Shaping a nanobody against a cupin barrel protein

The starting design was a 122-residue nanobody that sat against its target, a Cupin 2 conserved barrel domain-containing protein, using its framework, CDR2 and CDR3. All structures and binding changes here were computed predictions, not lab measurements.

Target sequence: MKNYDLNEKIIFSDEKPIKRHFLNAKGFHAALICLKSGVEIPPHPEDYSVLLTVLEGKGIFTDINGEFTLTKNQSIYMKKDEIRGIKAMENLVVLGIQDRSKN

Starting nanobody: EVQLLESGGGEVQPGGSLRLSCAASGFQFDKSFFSWYRQAPGKQREWVSTIDNGGKTYYAESVKGRFTISRDNAKNTLYLQMSSLRAEDTAVYYCAKFYLDDKVGLEIVFSWGQGTLVTVKP

Modelled complex:
Amino acid sequence: MKNYDLNEKIIFSDEKPIKRHFLNAKGFHAALICLKSGVEIPPHPEDYSVLLTVLEGKGIFTDINGEFTLTKNQSIYMKKDEIRGIKAMENLVVLGIQDRSKN
Amino acid sequence: EVQLLESGGGEVQPGGSLRLSCAASGFQFDKSFFSWYRQAPGKQREWVSTIDNGGKTYYAESVKGRFTISRDNAKNTLYLQMSSLRAEDTAVYYCAKFYLDDKVGLEIVFSWGQGTLVTVKP
Repeated sequence: MKNYDLNEKIIFSDEKPIKRHFLNAKGFHAALICLKSGVEIPPHPEDYSVLLTVLEGKGIFTDINGEFTLTKNQSIYMKKDEIRGIKAMENLVVLGIQDRSKN
Repeated sequence: EVQLLESGGGEVQPGGSLRLSCAASGFQFDKSFFSWYRQAPGKQREWVSTIDNGGKTYYAESVKGRFTISRDNAKNTLYLQMSSLRAEDTAVYYCAKFYLDDKVGLEIVFSWGQGTLVTVKP
């Protein structure tokens, strides 16, 4: 796969987030995360850092420092082992770039 | 069917200890991440602790050094050992499981138990 049309990967569920990986490169993974308005990913830690960029919509992003409302073209960096959460205020489309580099 | 059943709640004095259990069935326990959340009356549900499928543990700052999360994959049971309990620990405690299908990533599955009440006397 040489190129990707993320518009083809947008899928919403009424009940839960939809996360679709579209690239698993050696040093990073890329996924599209779609949340219908009112759907959330509760705060939880992960063992990777991730850069989250809003492509469409508006959401509340939670980390150890609090809540941040982000909209189109805004990003937040979530560090490995720190909590992260997302709540959609509108139908929300997020690009996630996960750091998978080795030490 | 996914089932999560918390137990072990009760009343304790400040400084006391309790051990919460979460019995799980209907899914692959060893592949799941598990978390404890709590909800005090009139407040939002808050994250307490997580244990991943490899046994790595995480704690909210408010409980570090006092609470210990653990899992027994042979018994499909999640535990929360609570010590040095304070009045602010009074809440309904929920276990939750989180499973992400990382190969195709179609959905994030998140299920709650019904909760067990912990009351720490003033």

The nanobody gathered around a proline-rich target loop. Its Y37 and F110 rested on target P42, Y37 hydrogen-bonded to the backbone of target P43, and its W47, T50 and Y58 surrounded target P45. Target D81 took a salt bridge from binder K56 and a hydrogen bond from binder Y58. In CDR3, E107 paired with target K16, while I108 lay against target P17, K19 and I41. Every mutation was made in the nanobody, and each variant was compared with its parent, the best design up to that point.

The Y58R, F98Y variant's predicted engagement with the target faded. Arginine stayed on target P45 but traded tyrosine's packing and hydrogen bond with target D81 for a salt bridge. Position 98 only grazed the target either way, and binder I108 lost target I41. A charge pair may have been poor compensation for a ring lying against proline.

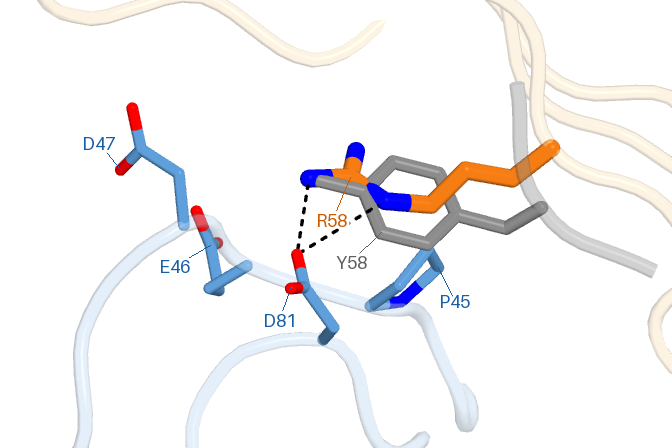
Y58R beside target P45, E46, D47 and D81, with the old side chain gray, the new one orange and target residues blue. Here and below, any dashes link polar atoms that lie close in one sampled model; the text goes by what most predictions agree on, which may be fewer bonds.

The computed binding call for Y58R, F98H, G105W and E107W was a loss. R58 bridged to target D81 and reached target E46 and D47, while H98 made no lasting contact. W105 met target H21, and W107 replaced the salt bridge to target K16 with packing against K16 and neighboring I18. The added bulk apparently did not repay what was removed.

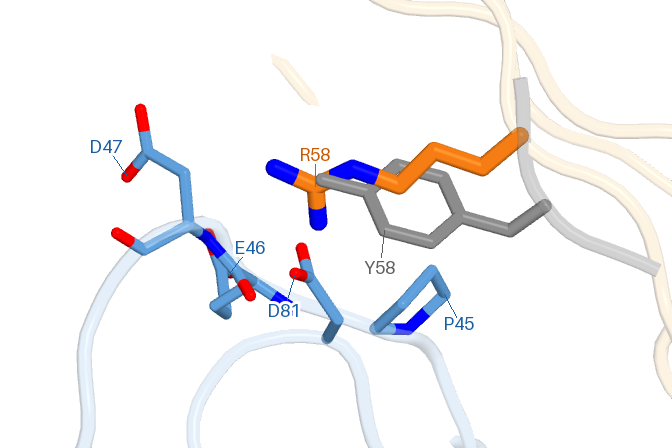
Y58R with target P45, E46, D47 and D81.

The D102P, V104T, E107I, I108L variant lost predicted affinity. Positions 102 and 104 hardly engaged the target. I107 gave up the salt bridge to lie on target I18, and L108 kept target I41 but let go of P17 and K19. A looser hold on that stretch may have outweighed new packing by binder L106 and F110.

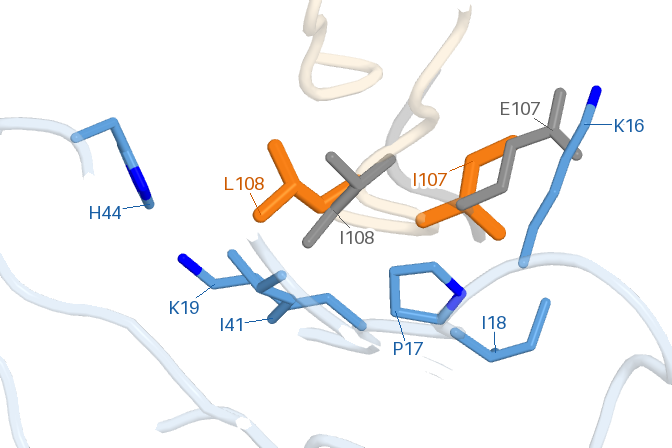
I108L and E107I near target K16, P17, I18, K19 and I41.

Modelled affinity after Y58F, E107I, I108W and F110M was reduced. F58 lacked the hydroxyl that had bonded to target D81, and the pose shifted: I107 moved to target P42 and H44, W108 lay on target K16 and P17, and M110 came away. Binder Y37 lost its hold on the proline loop, suggesting that the original seat could not accommodate this combination.

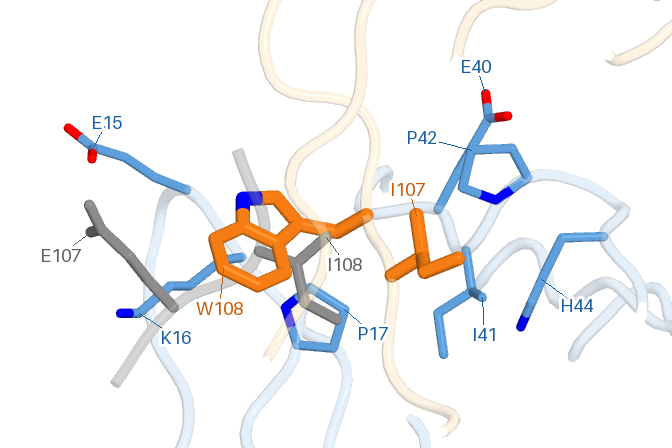
I108W and E107I near target K16, P17, P42 and H44, with the old binder laid onto the new pose.

With L100R and L106D, predicted engagement intensified. Neither leucine had done much at the interface. Now R100 formed a salt bridge with target E46, despite lying near the positive target K19, and D106 settled against that lysine. Charged side chains plausibly suited this charged patch better, though neither mutation was tested alone. This variant became the parent.

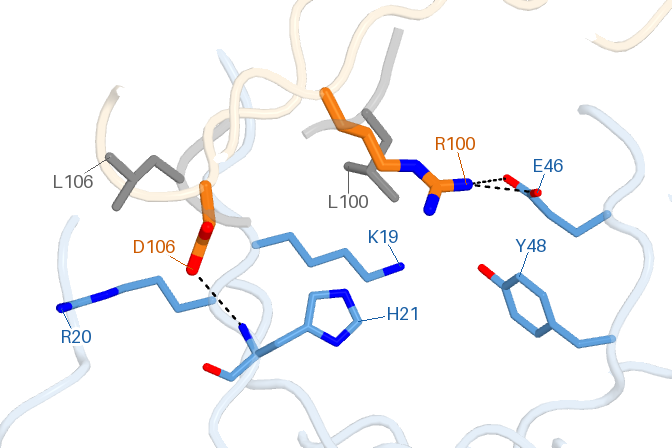
L106D and L100R near target K19, R20, H21 and E46.

For Y58E, G105A, D106E and F110Y, the computed call was a large loss. In the parent, Y58 had held target P45 and D81, D106 had met target K19, and F110 had covered target I41 and P42. The variant could not be placed reliably, so repulsion between E58 and target D81 is only a guess at the cause.

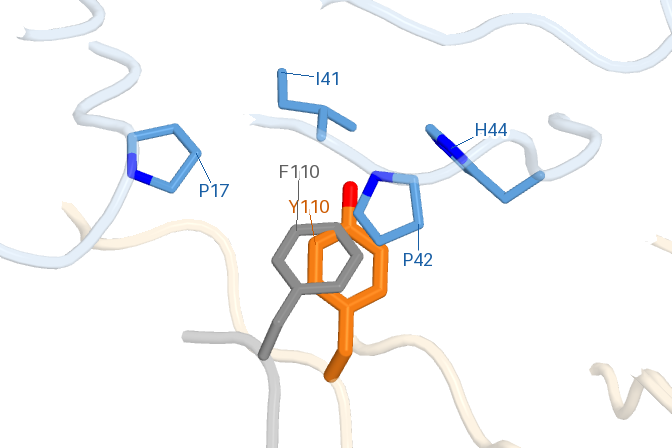
F110Y with target P17, I41, P42 and H44.

The R100F, E107Y variant roughly kept its predicted affinity. F100 lost the salt bridge to target E46 but also removed a positive charge beside target K19. Y107 stayed on target I18, reached R20 next to it on the strand, and made a backbone hydrogen bond with target K19. The changes may have cancelled out, and the parent stayed.

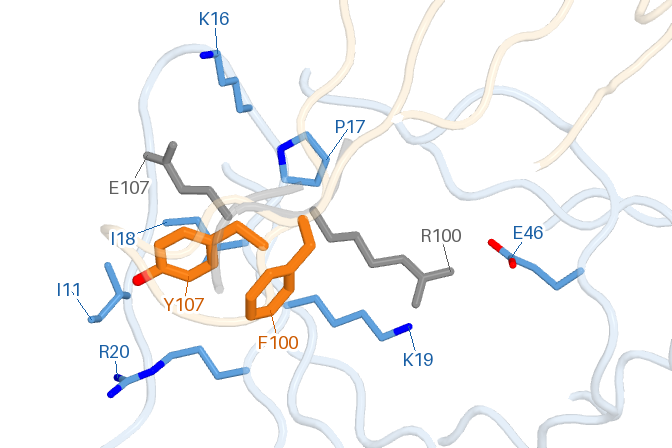
E107Y and R100F near target I18, K19, R20 and E46.

Expected affinity after Q28T, Y99D, G105E and I108L was essentially unchanged. Positions 28 and 99 stayed off the interface. E105 leaned on target R20, which glycine had only brushed, and L108 moved from target K19 to P17 and I41. The rearranged packing brought no clear benefit and was not carried forward.

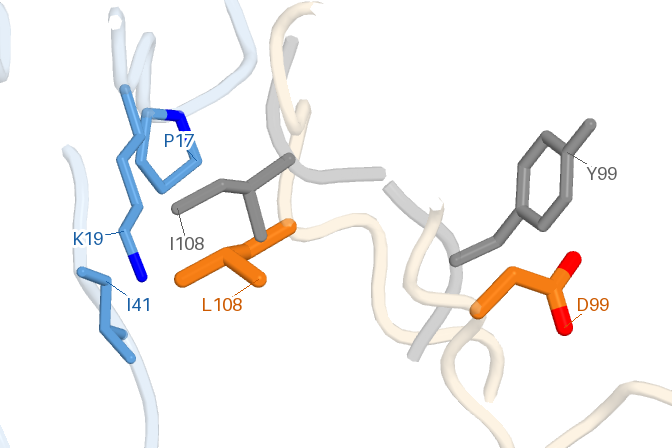
I108L and Y99D with target P17, K19 and I41.

The G105Q, V109Y variant's modelled engagement remained steady. Glutamine, like glycine before it, merely skimmed the target, while tyrosine lay more fully against target K16 than valine had. Covering a flexible lysine may have been worth little, and the parent was retained.

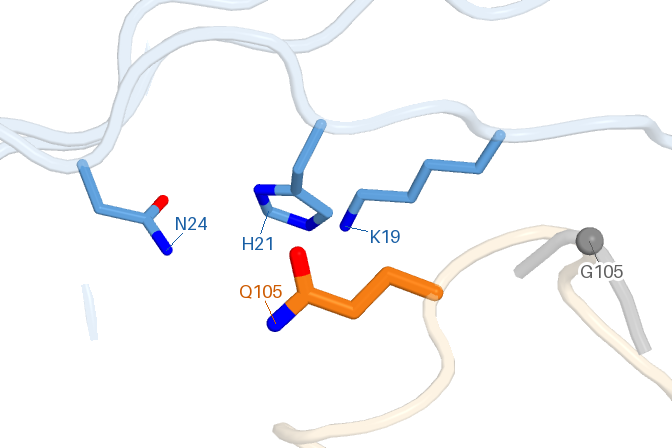
G105Q near target K19, H21 and N24, with the old binder laid onto the new pose.

The binding prediction for K56D and R100D was a large loss. Both mutations reversed a positive charge, removing the salt bridges to target D81 and E46, respectively. D100 also sat close to target E46 and D47, acid against acid. Together they suggested that this acidic side of the target tolerates negative partners poorly.

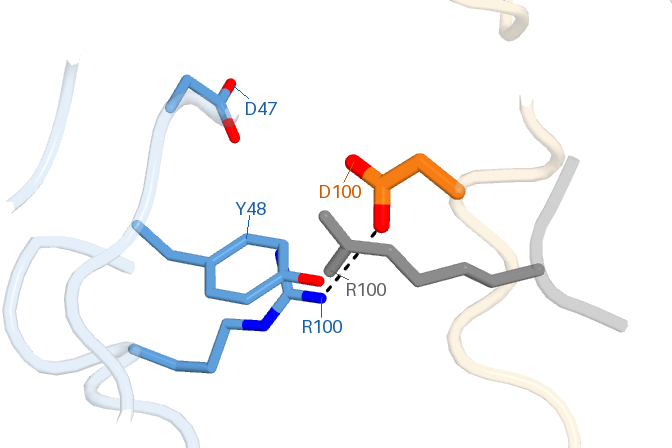
Binder R100D near target D47, Y48 and the target's own R100, with the old binder laid onto the new pose.

The K31P, F33T, E107I, F110V variant gained predicted affinity. Neither new CDR1 residue held the target. Position 107 moved from target I18 to K16, and the smaller V110 kept target P42 while releasing I41. Binder F98 now reached that proline too, perhaps because valine left it room. The gain came even though binder R100 lost its salt bridge, and all four mutations passed into the new parent.

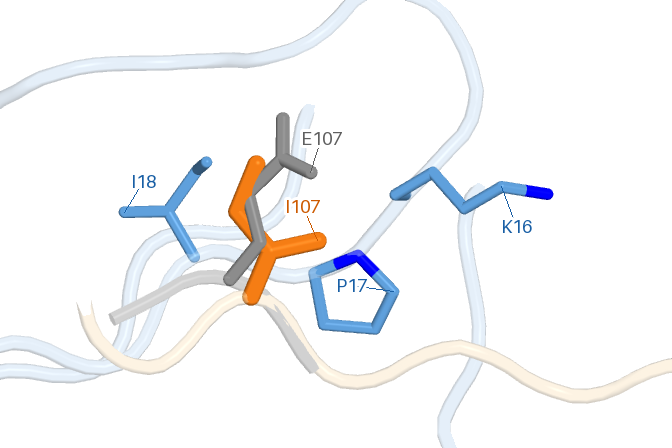
E107I beside target K16, P17 and I18.

Computed affinity after Y58F, F98S, I107Q and I108D was sharply reduced. The parent's F98 had covered target P42 and H44, I107 had lain on target K16, and I108 had packed against target P17 and K19 while bonding to the P17 backbone. No trustworthy pose emerged, but making these greasy side chains polar probably stripped away important packing.

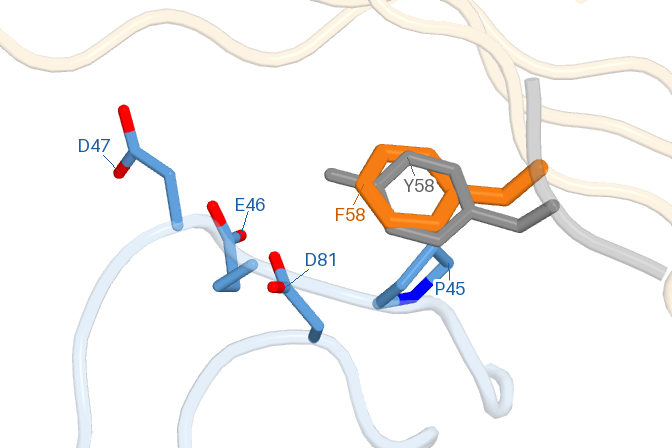
Y58F with target P45, E46, D47 and D81.

With T50M and D106Q, predicted engagement weakened. Methionine met target P45 as threonine had. D106 had paired backbone to backbone with target K19 and rested on K19 and H21, whereas glutamine bonded to the backbone of target P17 instead. Binder Y58, F98 and I108 each lost some packing, so the disturbance seemed to spread across the interface.

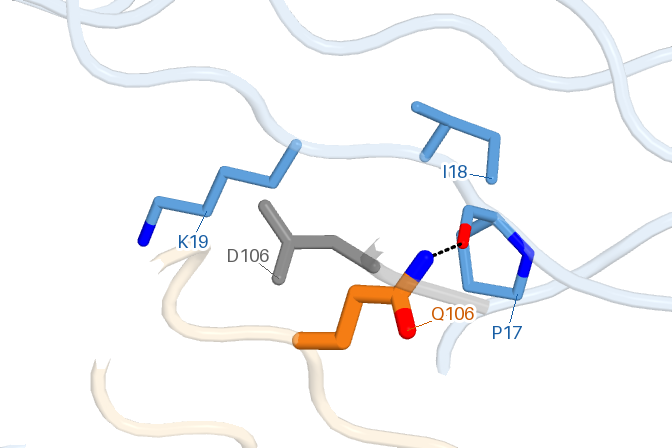
D106Q near target P17, I18 and K19, with the old binder laid onto the new pose.

The computed call for T50N, Y58F, F98H and I108N was a heavy loss. In the parent, all four positions had touched target prolines: T50 and Y58 at P45, F98 at P42 and I108 at P17. More polar residues at 50, 98 and 108 may have suited those nonpolar rings badly, though there was no dependable pose to check.

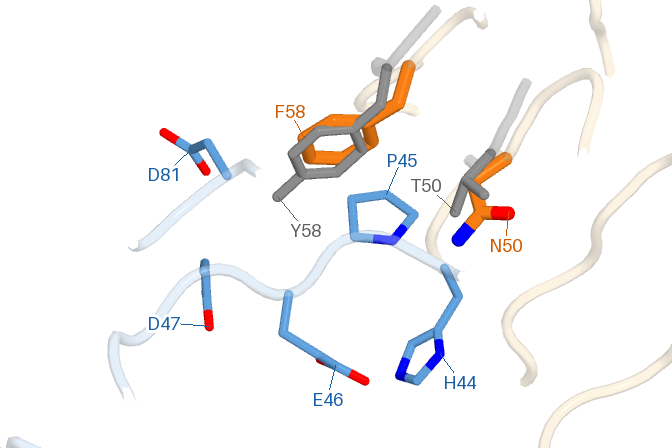
Y58F and T50N near target H44, P45 and D81.

The Y58F, F98Y, R100K, D106L variant lost a great deal of predicted affinity. F58 kept its packing but had no hydrogen bond to target D81, Y98 held target H44 but not P42, and K100 found no stable partner. L106 lay on target I18 without the backbone bond to target K19. Several modest losses probably added up.

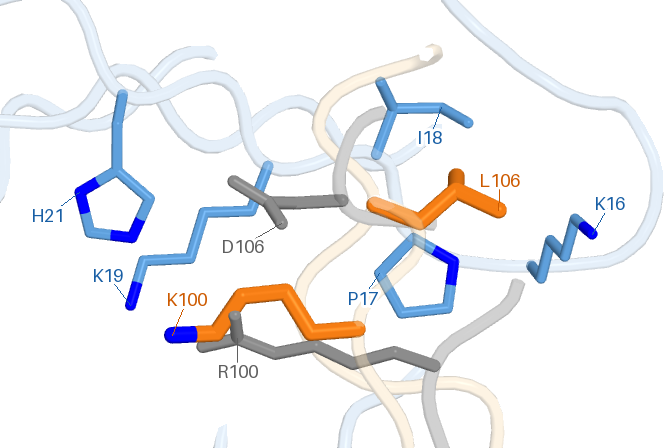
D106L and R100K near target I18, K19 and H21.

Modelled affinity after F29Y, N53S, I108L and V109N was about the same. Positions 29 and 53 remained out of contact. L108 preserved the backbone bond to target P17 while swapping target K19 for I41, N109 added a hydrogen bond to target K16, and binder D106 reached target R20. A bond to lysine competes with water, which may explain the flat result. The parent stayed.

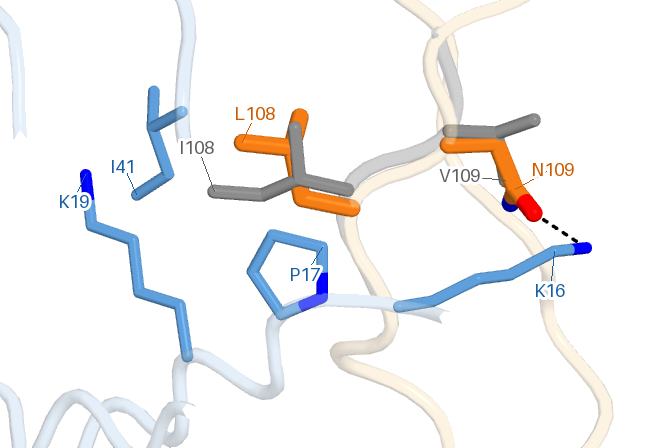
I108L and V109N with target K16, P17, K19 and I41.

The Q28T, V104T, I108L, V110I variant's predicted engagement strengthened. Neither threonine contacted the target steadily. L108 again lay on target P17 and I41, I110 offered target P42 a slightly larger side chain, and binder D106 gained a salt bridge to target R20. Since I108L had also appeared in variants with no gain, the benefit may have come from I110 or from the combination. This became the parent.

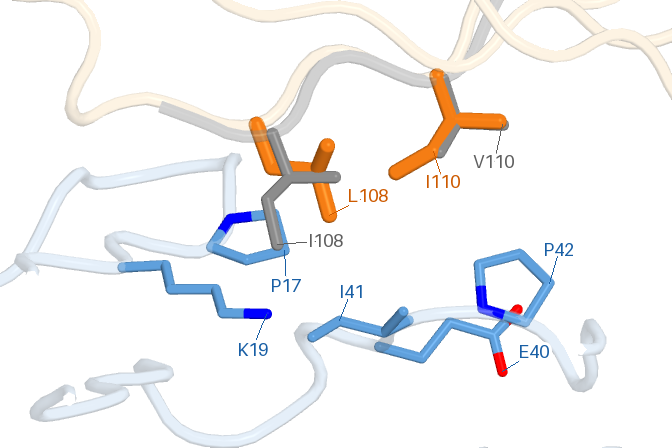
I108L and V110I near target P17, K19, I41 and P42.

For D30R, T33S, G105P and V109G, the binding prediction was a loss. The CDR1 positions stayed off the target, and P105 only brushed target K19, as glycine had. G109 gave up valine's packing on target K16. Moving proline and glycine into these spots may also have unsettled the CDR3 backbone.

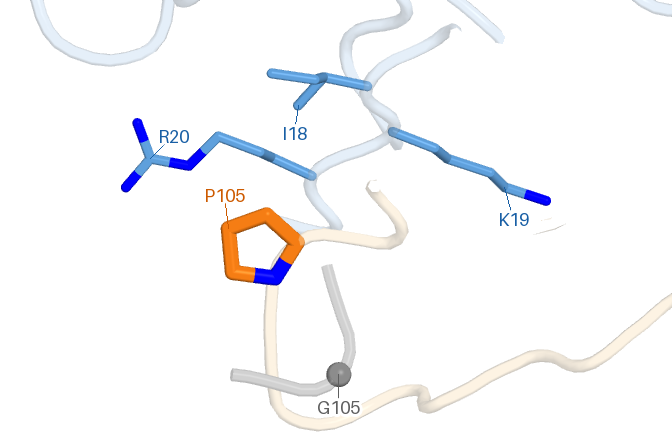
G105P near target I18, K19 and R20, with the old binder laid onto the new pose.

The Y58V, F98S, L108V, V109Q variant lost predicted affinity and took a different pose. V58 left target P45 and D81 for I64 and I83, while S98 abandoned target P42 and H44. V108 moved there instead, losing its backbone bond to target P17, although Q109 stayed on target K16. The two aromatic rings had probably helped set the nanobody's orientation.

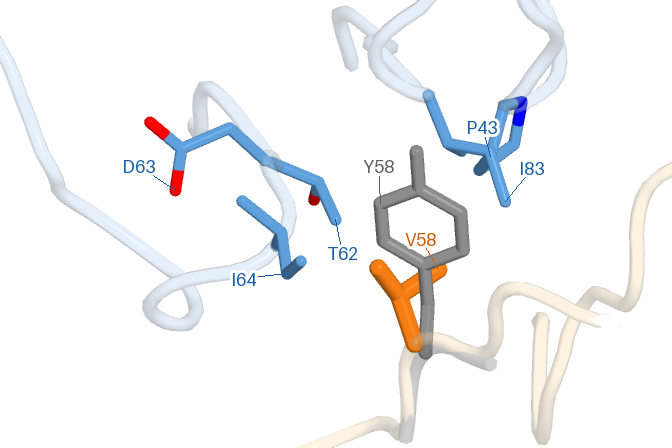
Y58V near target P43, I64 and I83, with the old binder laid onto the new pose.

The best design overall was therefore the Q28T, V104T, I108L, V110I variant, whose predicted binding was far better than the start's. In all, it carried Q28T, K31P, F33T, L100R, V104T, L106D, E107I, I108L and F110I.

Final nanobody: EVQLLESGGGEVQPGGSLRLSCAASGFTFDPSTFSWYRQAPGKQREWVSTIDNGGKTYYAESVKGRFTISRDNAKNTLYLQMSSLRAEDTAVYYCAKFYRDDKTGDILVISWGQGTLVTVKP

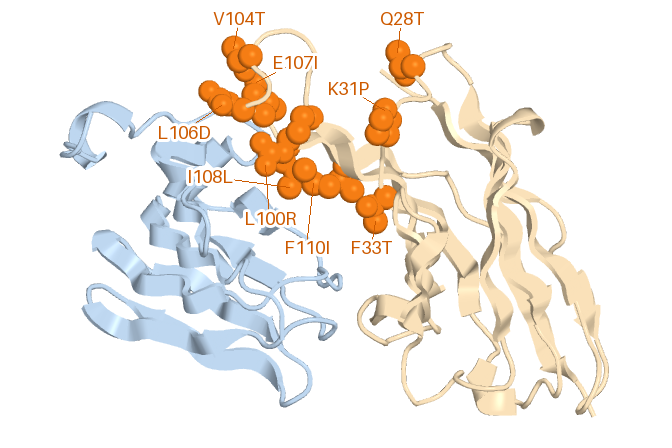
The final complex, with the target pale blue, the binder pale orange and side chains that differ from the start as orange spheres.

The predictions favored a binder that wraps the target's P42 to P45 loop with Y37, W47, T50, Y58 and F98, plus a branched hydrophobic residue at 110. Every variant that replaced Y58 or F98 fared worse, although none changed either alone. Along target K16 to R20, they favored a CDR3 held by backbone hydrogen bonds, with aspartate at 106 beside the basic residues, leucine or isoleucine at 108 on target P17, and side chains at 107 and 109 able to lie against target K16. Facing target D81, they favored keeping lysine at 56.

The changes to avoid, judging from mutations made in groups, were acids at binder 56 and 100, polar or very bulky residues at 108, replacing D106, and giving up the rings that rest on the target's prolines.